User: A tryptophan sits on a helix at the binding site of my target, a metallopeptidase family protein from Actinomycetota.

The target sequence is: MRTEEFEEVIDRVLSELPPWVASLMDNVLIVAMDSPSPEDHKDAGREELLGEYVGVSLPDRAADYWGVLPDEIRLYRLAHLDLGLSRPETEEEIRRTLLHELGHYLGFSERRLHQLGWD

The starting minibinder, 76 residues long, is: RQFNFTREEAARLLARYVEEDDHVPPLAGAAALDTPEGRERSRMLKAAYQALDSEEREEVFQALLAQMERRARRRR

Modelled complex:
């Protein structure tokens, strides 16, 4: 799956969001990347990341939240390809990764998302 | 404009929009949200969500996941 195709899957998932969810999303960029930046991930031995949320979750935003760089939901293309799945299964995994990171934006910890079955 | 919701008011408001949007086709894009009405709805729903406690937020997230599954099945 090339970068353009990876981005098209992401756009498809975003188009499926209910309007009330889209109304909650503000100042958030959805970014397709090949892999995590080494500068941002200095911890050696971490497992390959499928996605990442960087920013201030919606419940934690205060009244002085403005002029801030957009939050990012990052999706990592090479990690998804390395799963060795079929095209439809890879597309479903991209969908699950995006919803997982959206869960972080909505205020859920990694532990909580794991408890809900969204790891 | 600011909105001040109790947790109960916020929970009822979000539950209503979740239910109403369950039967609405996906948005055609950001244009509907980029109107005065859409921006006010966005501010209102964000304020309601921020008023929820953690258990109520979990219920909202579970509703989202269920809606995404139903929407995916309708497309197949």
């Amino acid at each position: 799956m090339r970068t353009e195709e990876f981005e098209e899957v992401i756009d498809r998932v975003l188009s499926e969001l209910p309007p009330w969810v889209a109304s909650l999303m503000d100042n958030v960029l959805i970014v397709a990347m090949d892999s995590p930046s080494p500068e941002d991930h200095k911890d050696a031995g971490r497992e390959e990341l499928l996605g990442e949320y960087v920013g201030v979750s919606l419940p934690d935003r205060a009244a002085d939240y403005w002029g801030v760089l957009p939050d990012e939901i990052r999706l990592y293309r090479l990690a998804h390809l390395d799963l060795g799945l079929s095209r439809p299964e890879t597309e479903e995994e991209i969908r699950r990764t995006l919803l997982h990171e959206l869960g972080h934006y909505l205020g859920f910890s990694e532990r909580r998302l794991h408890q809900l079955g969204w790891d | 404009r600011q909105f001040n919701f109790t947790r109960e008011e916020a929970a009822r408001l979000l539950a209503r929009y979740v239910e109403e949007d369950d039967h609405v086709p996906p948005l055609a894009g950001a244009a509907a949200l980029d109107t005065p009405e859409g921006r006010e709805r966005s501010r209102m729903l964000k304020a309601a969500y921020q008023a929820l406690d953690s258990e109520e937020r979990e219920e909202v997230f579970q509703a989202l996941l269920a809606q995404m599954e139903r929407r995916a099945r309708r497309r197949r």

How do they fit together?

Model: That tryptophan is the target's Trp20, and the binder surrounds it with Val18, Asp21, Leu45, Val60, Leu64 and Gln67. Binder helix 3 also reaches target Asp26 and Leu58, while helix 4 covers a hydrophobic patch that includes target Leu99, Leu106 and Phe108. All structures and binding outcomes here are computed, not measured.

User: Does E58N+F61R+R71W in the binder weaken binding?

Model: Yes, predicted binding falls sharply, and no reliable bound arrangement emerges. All three mutations lie in helix 4. Originally, Glu58 forms a salt bridge with target Arg112, Phe61 nestles among target Gly103, Leu106, Phe108, Leu113 and Leu116, and Arg71 only grazes the surface. A charge in that greasy pocket is probably costly, though this variant doesn't isolate it.

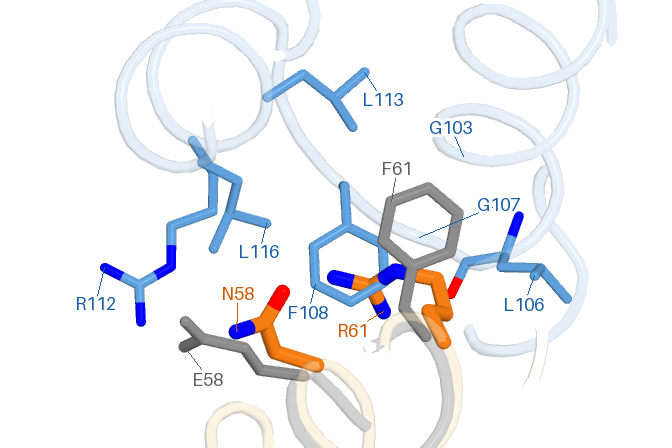
F61R+E58N laid onto the earlier pose near target Phe108 and Arg112, with old side chains gray, new ones orange and target residues blue. The close-ups each come from a single predicted structure, whose polar contacts are dashed; the text goes by what most predictions agree on, which may be fewer bonds.

User: How is the thermodynamic favourability of binding affected by V18L+M68K?

Model: It goes down steeply in the prediction, leaving no trustworthy pose. In the starting binder, Val18 touches target Trp20, and Met68 lies against target Glu16, Leu17 and Leu99. Lysine may be too polar for those leucines, or the larger residue at 18 may crowd the tryptophan.

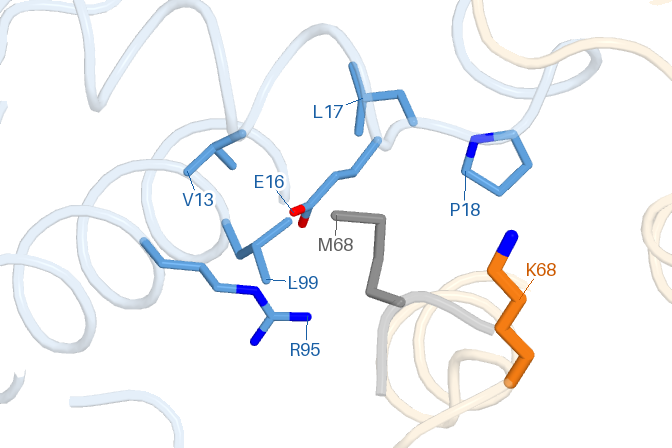
M68K overlaid on the earlier pose, near target Glu16, Leu17 and Leu99.

User: True or false: the Q50W+Q67V variant binds less tightly than the running best, still the starting design.

Model: False; predicted binding is roughly equal, so neither mutation is kept. Binder Trp50 retains a hydrogen bond to the backbone of target Leu58 and trades the one to target Arg61 for packing. Binder Val67 still touches target Pro18 but cannot hydrogen-bond to target Trp20 as glutamine does. Gains and losses may cancel.

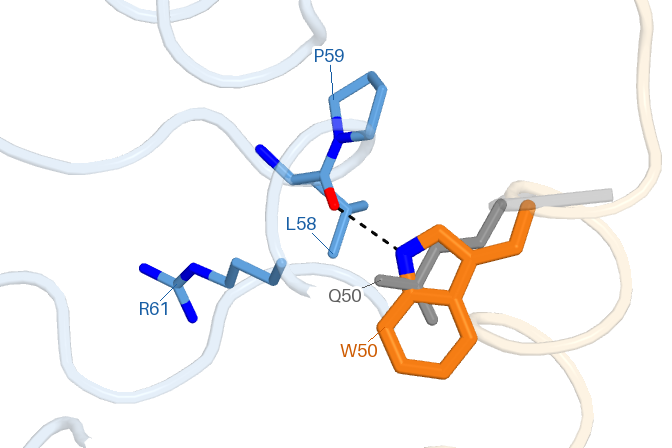
Q50W beside target Leu58, Pro59 and Arg61.

User: How's binding affected by Y17L+K46F+Q67W?

Model: Very negatively, by prediction, with no dependable complex. The mutations remove binder Lys46's salt bridge to target Asp26, along with binder Gln67's hydrogen bond and Tyr17's faint contact to target Trp20. The previous variant tolerates losing that hydrogen bond, so the missing charge or added bulk seems the likelier cause.

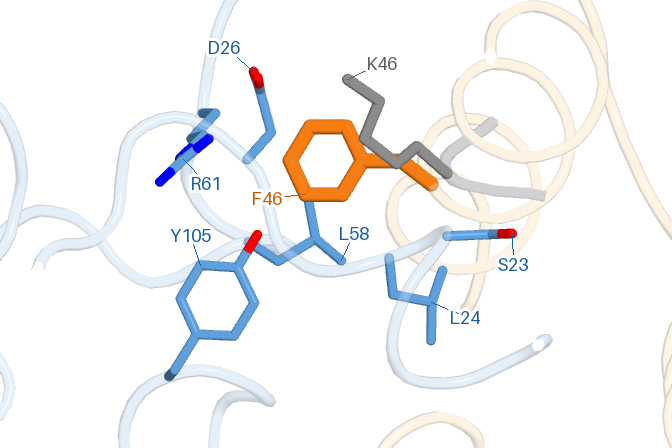
K46F overlaid on the earlier pose, near target Leu24, Asp26 and Leu58.

User: Does L27G+S42A weaken binding?

Model: No, it strengthens predicted binding, and this becomes the running best. In the binder's loop, Leu27 only brushes target Ser15, whereas Gly27 makes a backbone-to-backbone hydrogen bond with it, perhaps because glycine bends more freely. In helix 3, Ala42 gives up serine's hydrogen bond to target Ser23 but stays against it. Either mutation could supply the gain.

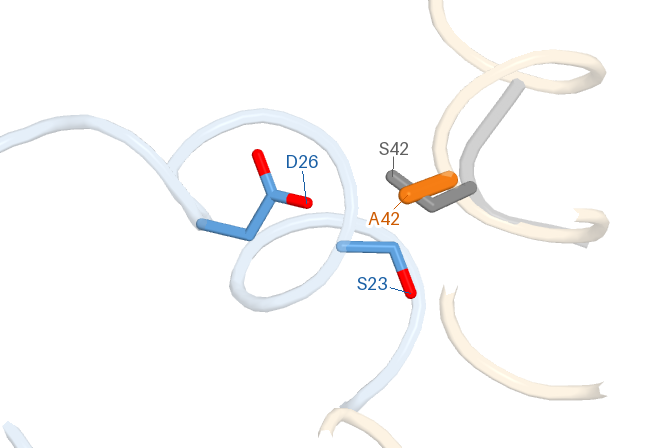
S42A beside target Ser23 and Asp26.

User: What does R41A+A42T+F61M do to the thermodynamic favourability of binding?

Model: It is predicted to go down. Binder Met61 keeps target Leu106 and Phe108 but misses the rest of phenylalanine's pocket. Binder Thr42 meets target Asp26 instead of Ser23, Ala41 makes no lasting contact, and binder Asp21 lets go of target Pro19 and Trp20. The blame can't be divided.

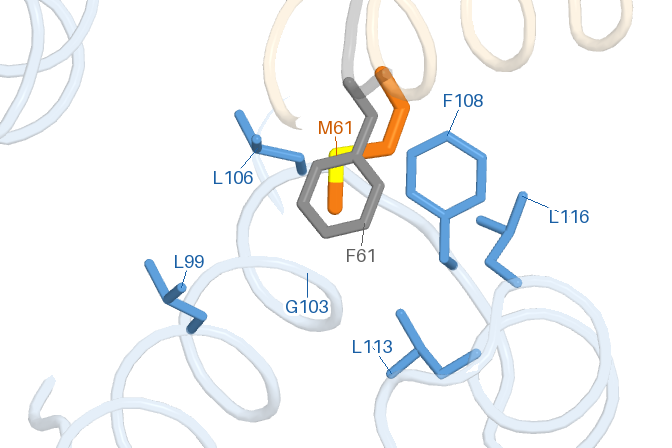
F61M among target Leu106, Phe108, Leu113 and Leu116.

User: True or false: the R75D variant binds less tightly than the running best.

Model: True, it is expected to bind less tightly. Near the end of binder helix 4, Arg75 rests against target Arg12, despite their like charges, and forms a salt bridge with target Glu16. Aspartate holds neither, plausibly because it is short and shares the glutamate's charge.

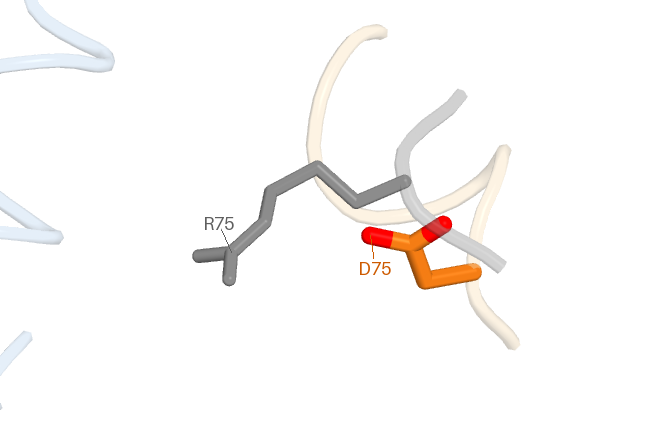
R75D, with the old binder laid onto the new pose and no target residue close enough to draw.

User: How's binding affected by A30L?

Model: Positively, in the prediction, so it joins the running best. In binder helix 2, Ala30 has no stable partner, while leucine reaches target Leu14. That added hydrophobic contact is the likely benefit. Elsewhere, binder Lys46 swaps its salt bridge with target Asp26 for a hydrogen bond to that residue's backbone.

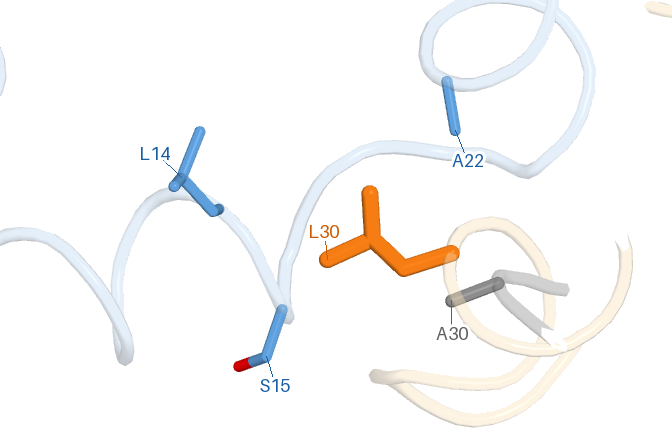
A30L near target Leu14, Ser15 and Ala22.

User: Does F61V weaken binding?

Model: Yes, it does, as modelled. Binder Val61 touches target Leu106, Phe108 and Trp118 but loses Gly103, Leu113 and Leu116. This lone mutation suggests that being hydrophobic isn't enough: the pocket seems to need the reach of a broad ring.

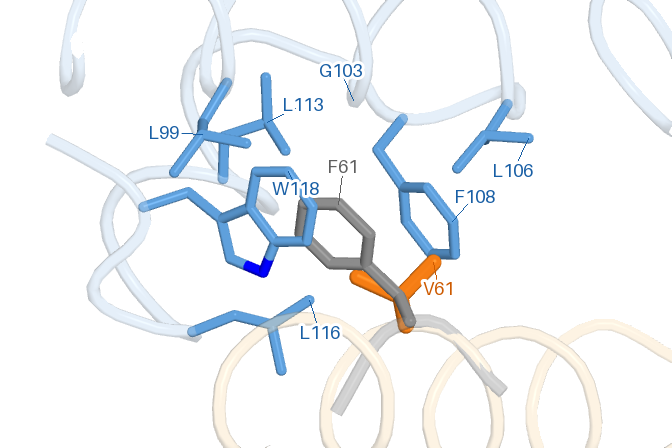
F61V among target Leu106, Phe108, Leu113 and Trp118.

User: How is the thermodynamic favourability of binding affected by A42R?

Model: The computed favourability goes down. Binder Ala42 fits against both Ser23 and Asp26 of the target. Arginine keeps only the serine and forms no salt bridge with the aspartate, so this spot probably suits a small side chain better than a complementary charge.

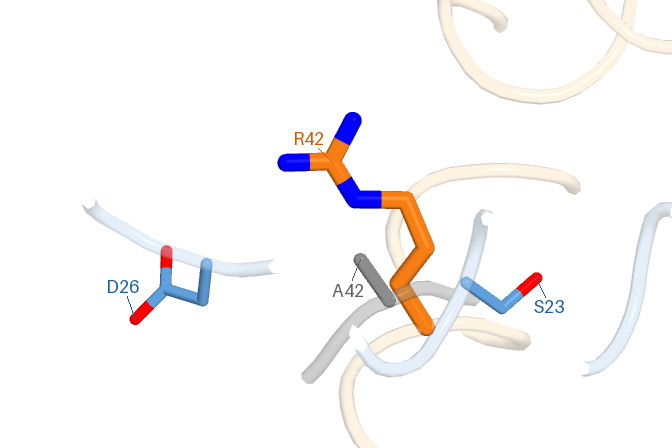
A42R next to target Ser23 and Asp26.

User: True or false: the L14M+V18I+P26L variant binds less tightly than the running best.

Model: False; it is predicted to bind more tightly, and all three mutations carry forward. In binder helix 1, Met14 reaches target Trp20, which leucine there doesn't steadily do, and Ile18 preserves valine's contact with that ring. In the loop, Leu26 rests on target Glu16, which proline only skims. Fuller packing may explain the shared gain.

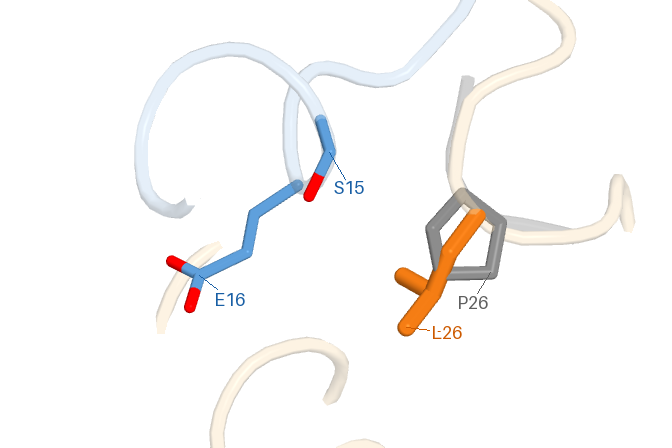
P26L beside target Ser15 and Glu16.

User: How's binding affected by Y49W+Q50L+L64P?

Model: Negatively, by a wide predicted margin, and the binder finds no convincing placement. In the running best, Tyr49 lies among target Leu24, Leu58, Pro59 and Leu106, and both it and Gln50 hydrogen-bond to the target's backbone. Binder Leu64 covers target Trp20, Val21 and Leu102. The mutations remove the hydroxyl and amide, and proline probably distorts helix 4; any of these could matter.

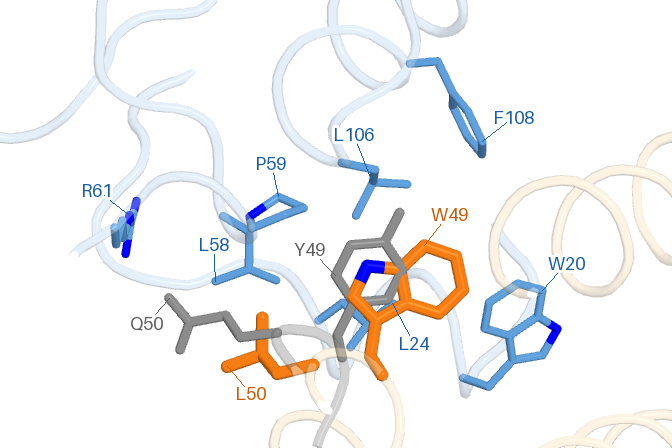
Y49W+Q50L near target Leu24, Leu58, Pro59 and Leu106.

User: Does R41L+Q50W weaken binding?

Model: Yes, greatly, according to the prediction. Binder Arg41 hydrogen-bonds to target Ser23, which leucine hardly reaches. Binder Trp50 abandons glutamine's bonds to the backbone of target Leu58 and Arg61 and lies on target Leu106 and Gly107 instead. Q50W is tolerated in the earlier variant with Q67V, so the damage may come from R41L or the changed context.

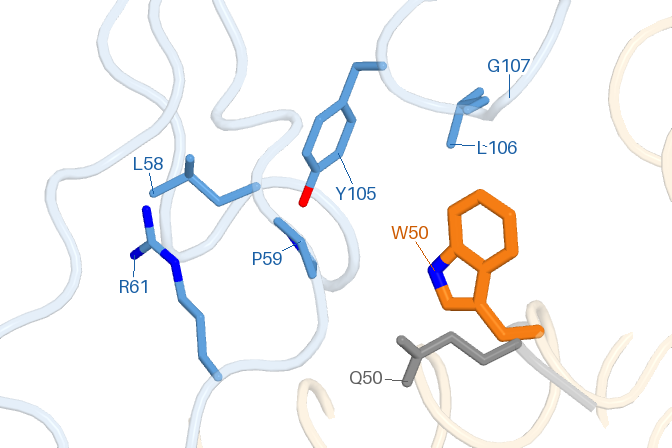
Q50W with target Leu58, Arg61, Leu106 and Gly107.

User: How does Y17V+V24A+A47R affect the thermodynamic favourability of binding?

Model: It goes up in the prediction, making this the running best. Binder Val17 settles against target Trp20, which tyrosine merely grazes. In the loop, Ala24 keeps the contact with target Pro19, and in helix 3, Arg47 just brushes target Ala63. A closer fit at the tryptophan is plausible, but no mutation is isolated.

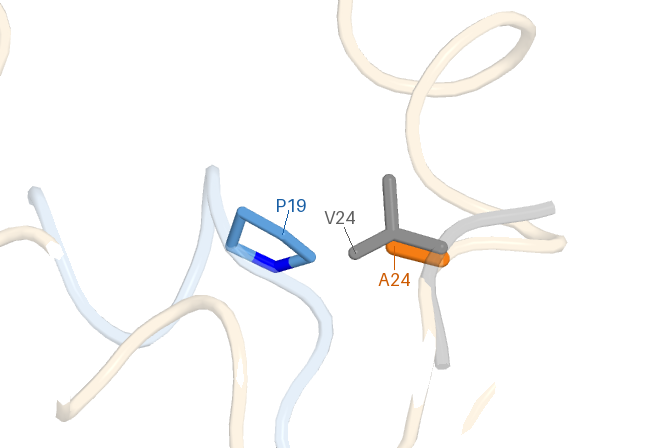
V24A beside target Pro19.

User: True or false: the V17W variant binds less tightly than the running best.

Model: True, its modelled binding is weaker. Like the original tyrosine, binder Trp17 makes only glancing contact with target Trp20. Compact valine apparently fits where large aromatic rings don't.

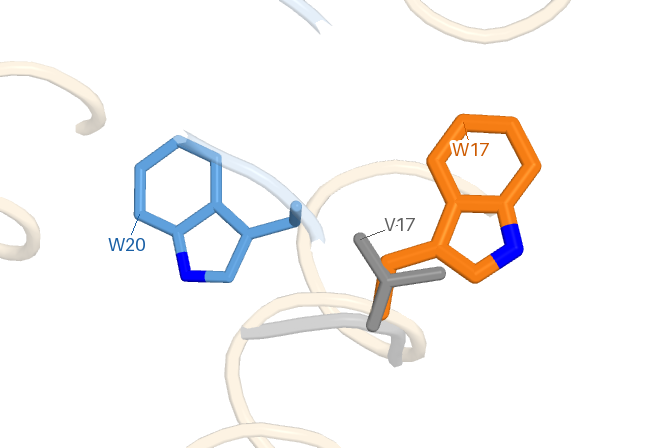
V17W next to target Trp20.

User: How's binding affected by V17A+R57F+F61E?

Model: Very negatively, as computed, with no credible pose. The mutations shorten binder Val17 at target Trp20, replace binder Arg57 at target Pro59, and put a carboxylate where Phe61 fills the hydrophobic pocket. The last is the leading suspect, since even valine there lowers predicted binding, but the others may contribute.

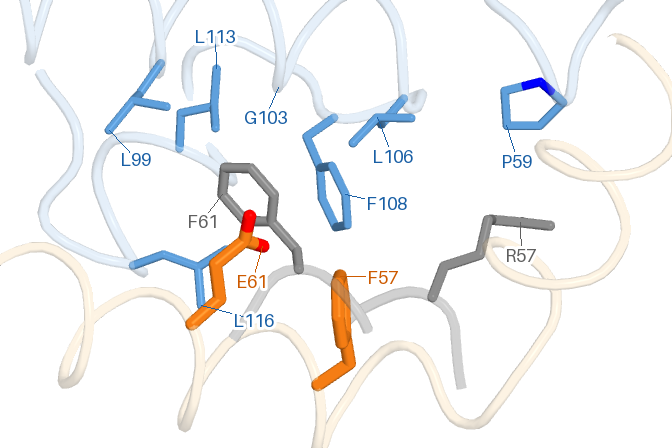
F61E+R57F overlaid on the earlier pose, near target Pro59, Leu106 and Phe108.

User: Does Y49R+F61N weaken binding?

Model: Yes, predicted binding is far weaker, and the complex is too uncertain to interpret. Binder Tyr49 and Phe61 both lean on target Leu106. Replacing them with charged and polar side chains probably leaves that hydrophobic surface poorly covered.

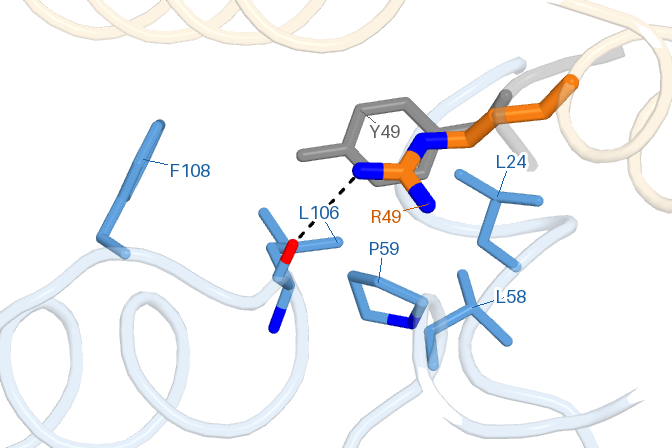
Y49R near target Leu24, Leu58, Pro59 and Leu106.

User: Which design comes out best overall?

Model: The one carrying L14M+Y17V+V18I+V24A+P26L+L27G+A30L+S42A+A47R. It is predicted to bind far better than the start, with a confidently modelled interface.

Its sequence is: RQFNFTREEAARLMARVIEEDDHAPLGAGLAALDTPEGRERARMLKRAYQALDSEEREEVFQALLAQMERRARRRR

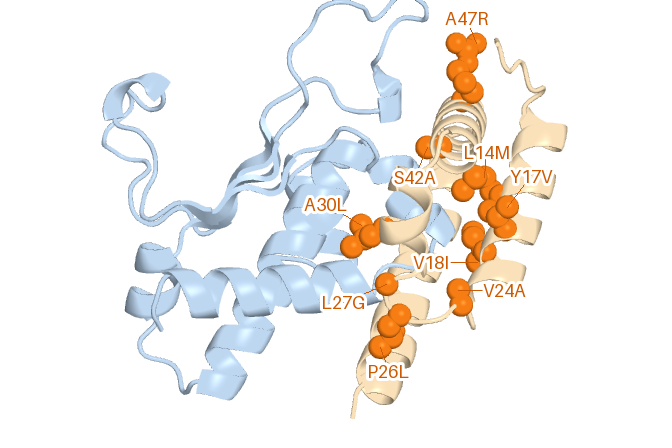
The whole final complex, with the target pale blue, the binder pale orange and side chains that differ from the start as orange spheres.

User: So what does this target want from a binder?

Model: The predictions favor a close nonpolar collar around target Trp20, made of binder Met14, Val17, Ile18, Leu45, Val60 and Leu64. They favor phenylalanine at binder position 61 for the pocket by target Leu106 and Phe108, leucine at 30 to reach target Leu14, a small residue at 42, and arginine at 75 to pair with target Glu16.

Binder Gly27, Arg41, Lys46, Tyr49 and Gln50 supply hydrogen bonds, mostly to the target's backbone, while Tyr49 and Met68 cover target leucines, though these positions are only ever mutated alongside others.

The predictions argue against smaller or polar residues at binder position 61, large rings at 17, bulk at 42 and aspartate at 75. Less certainly, they also disfavor a charge at 49 or 68 and a proline within helix 4.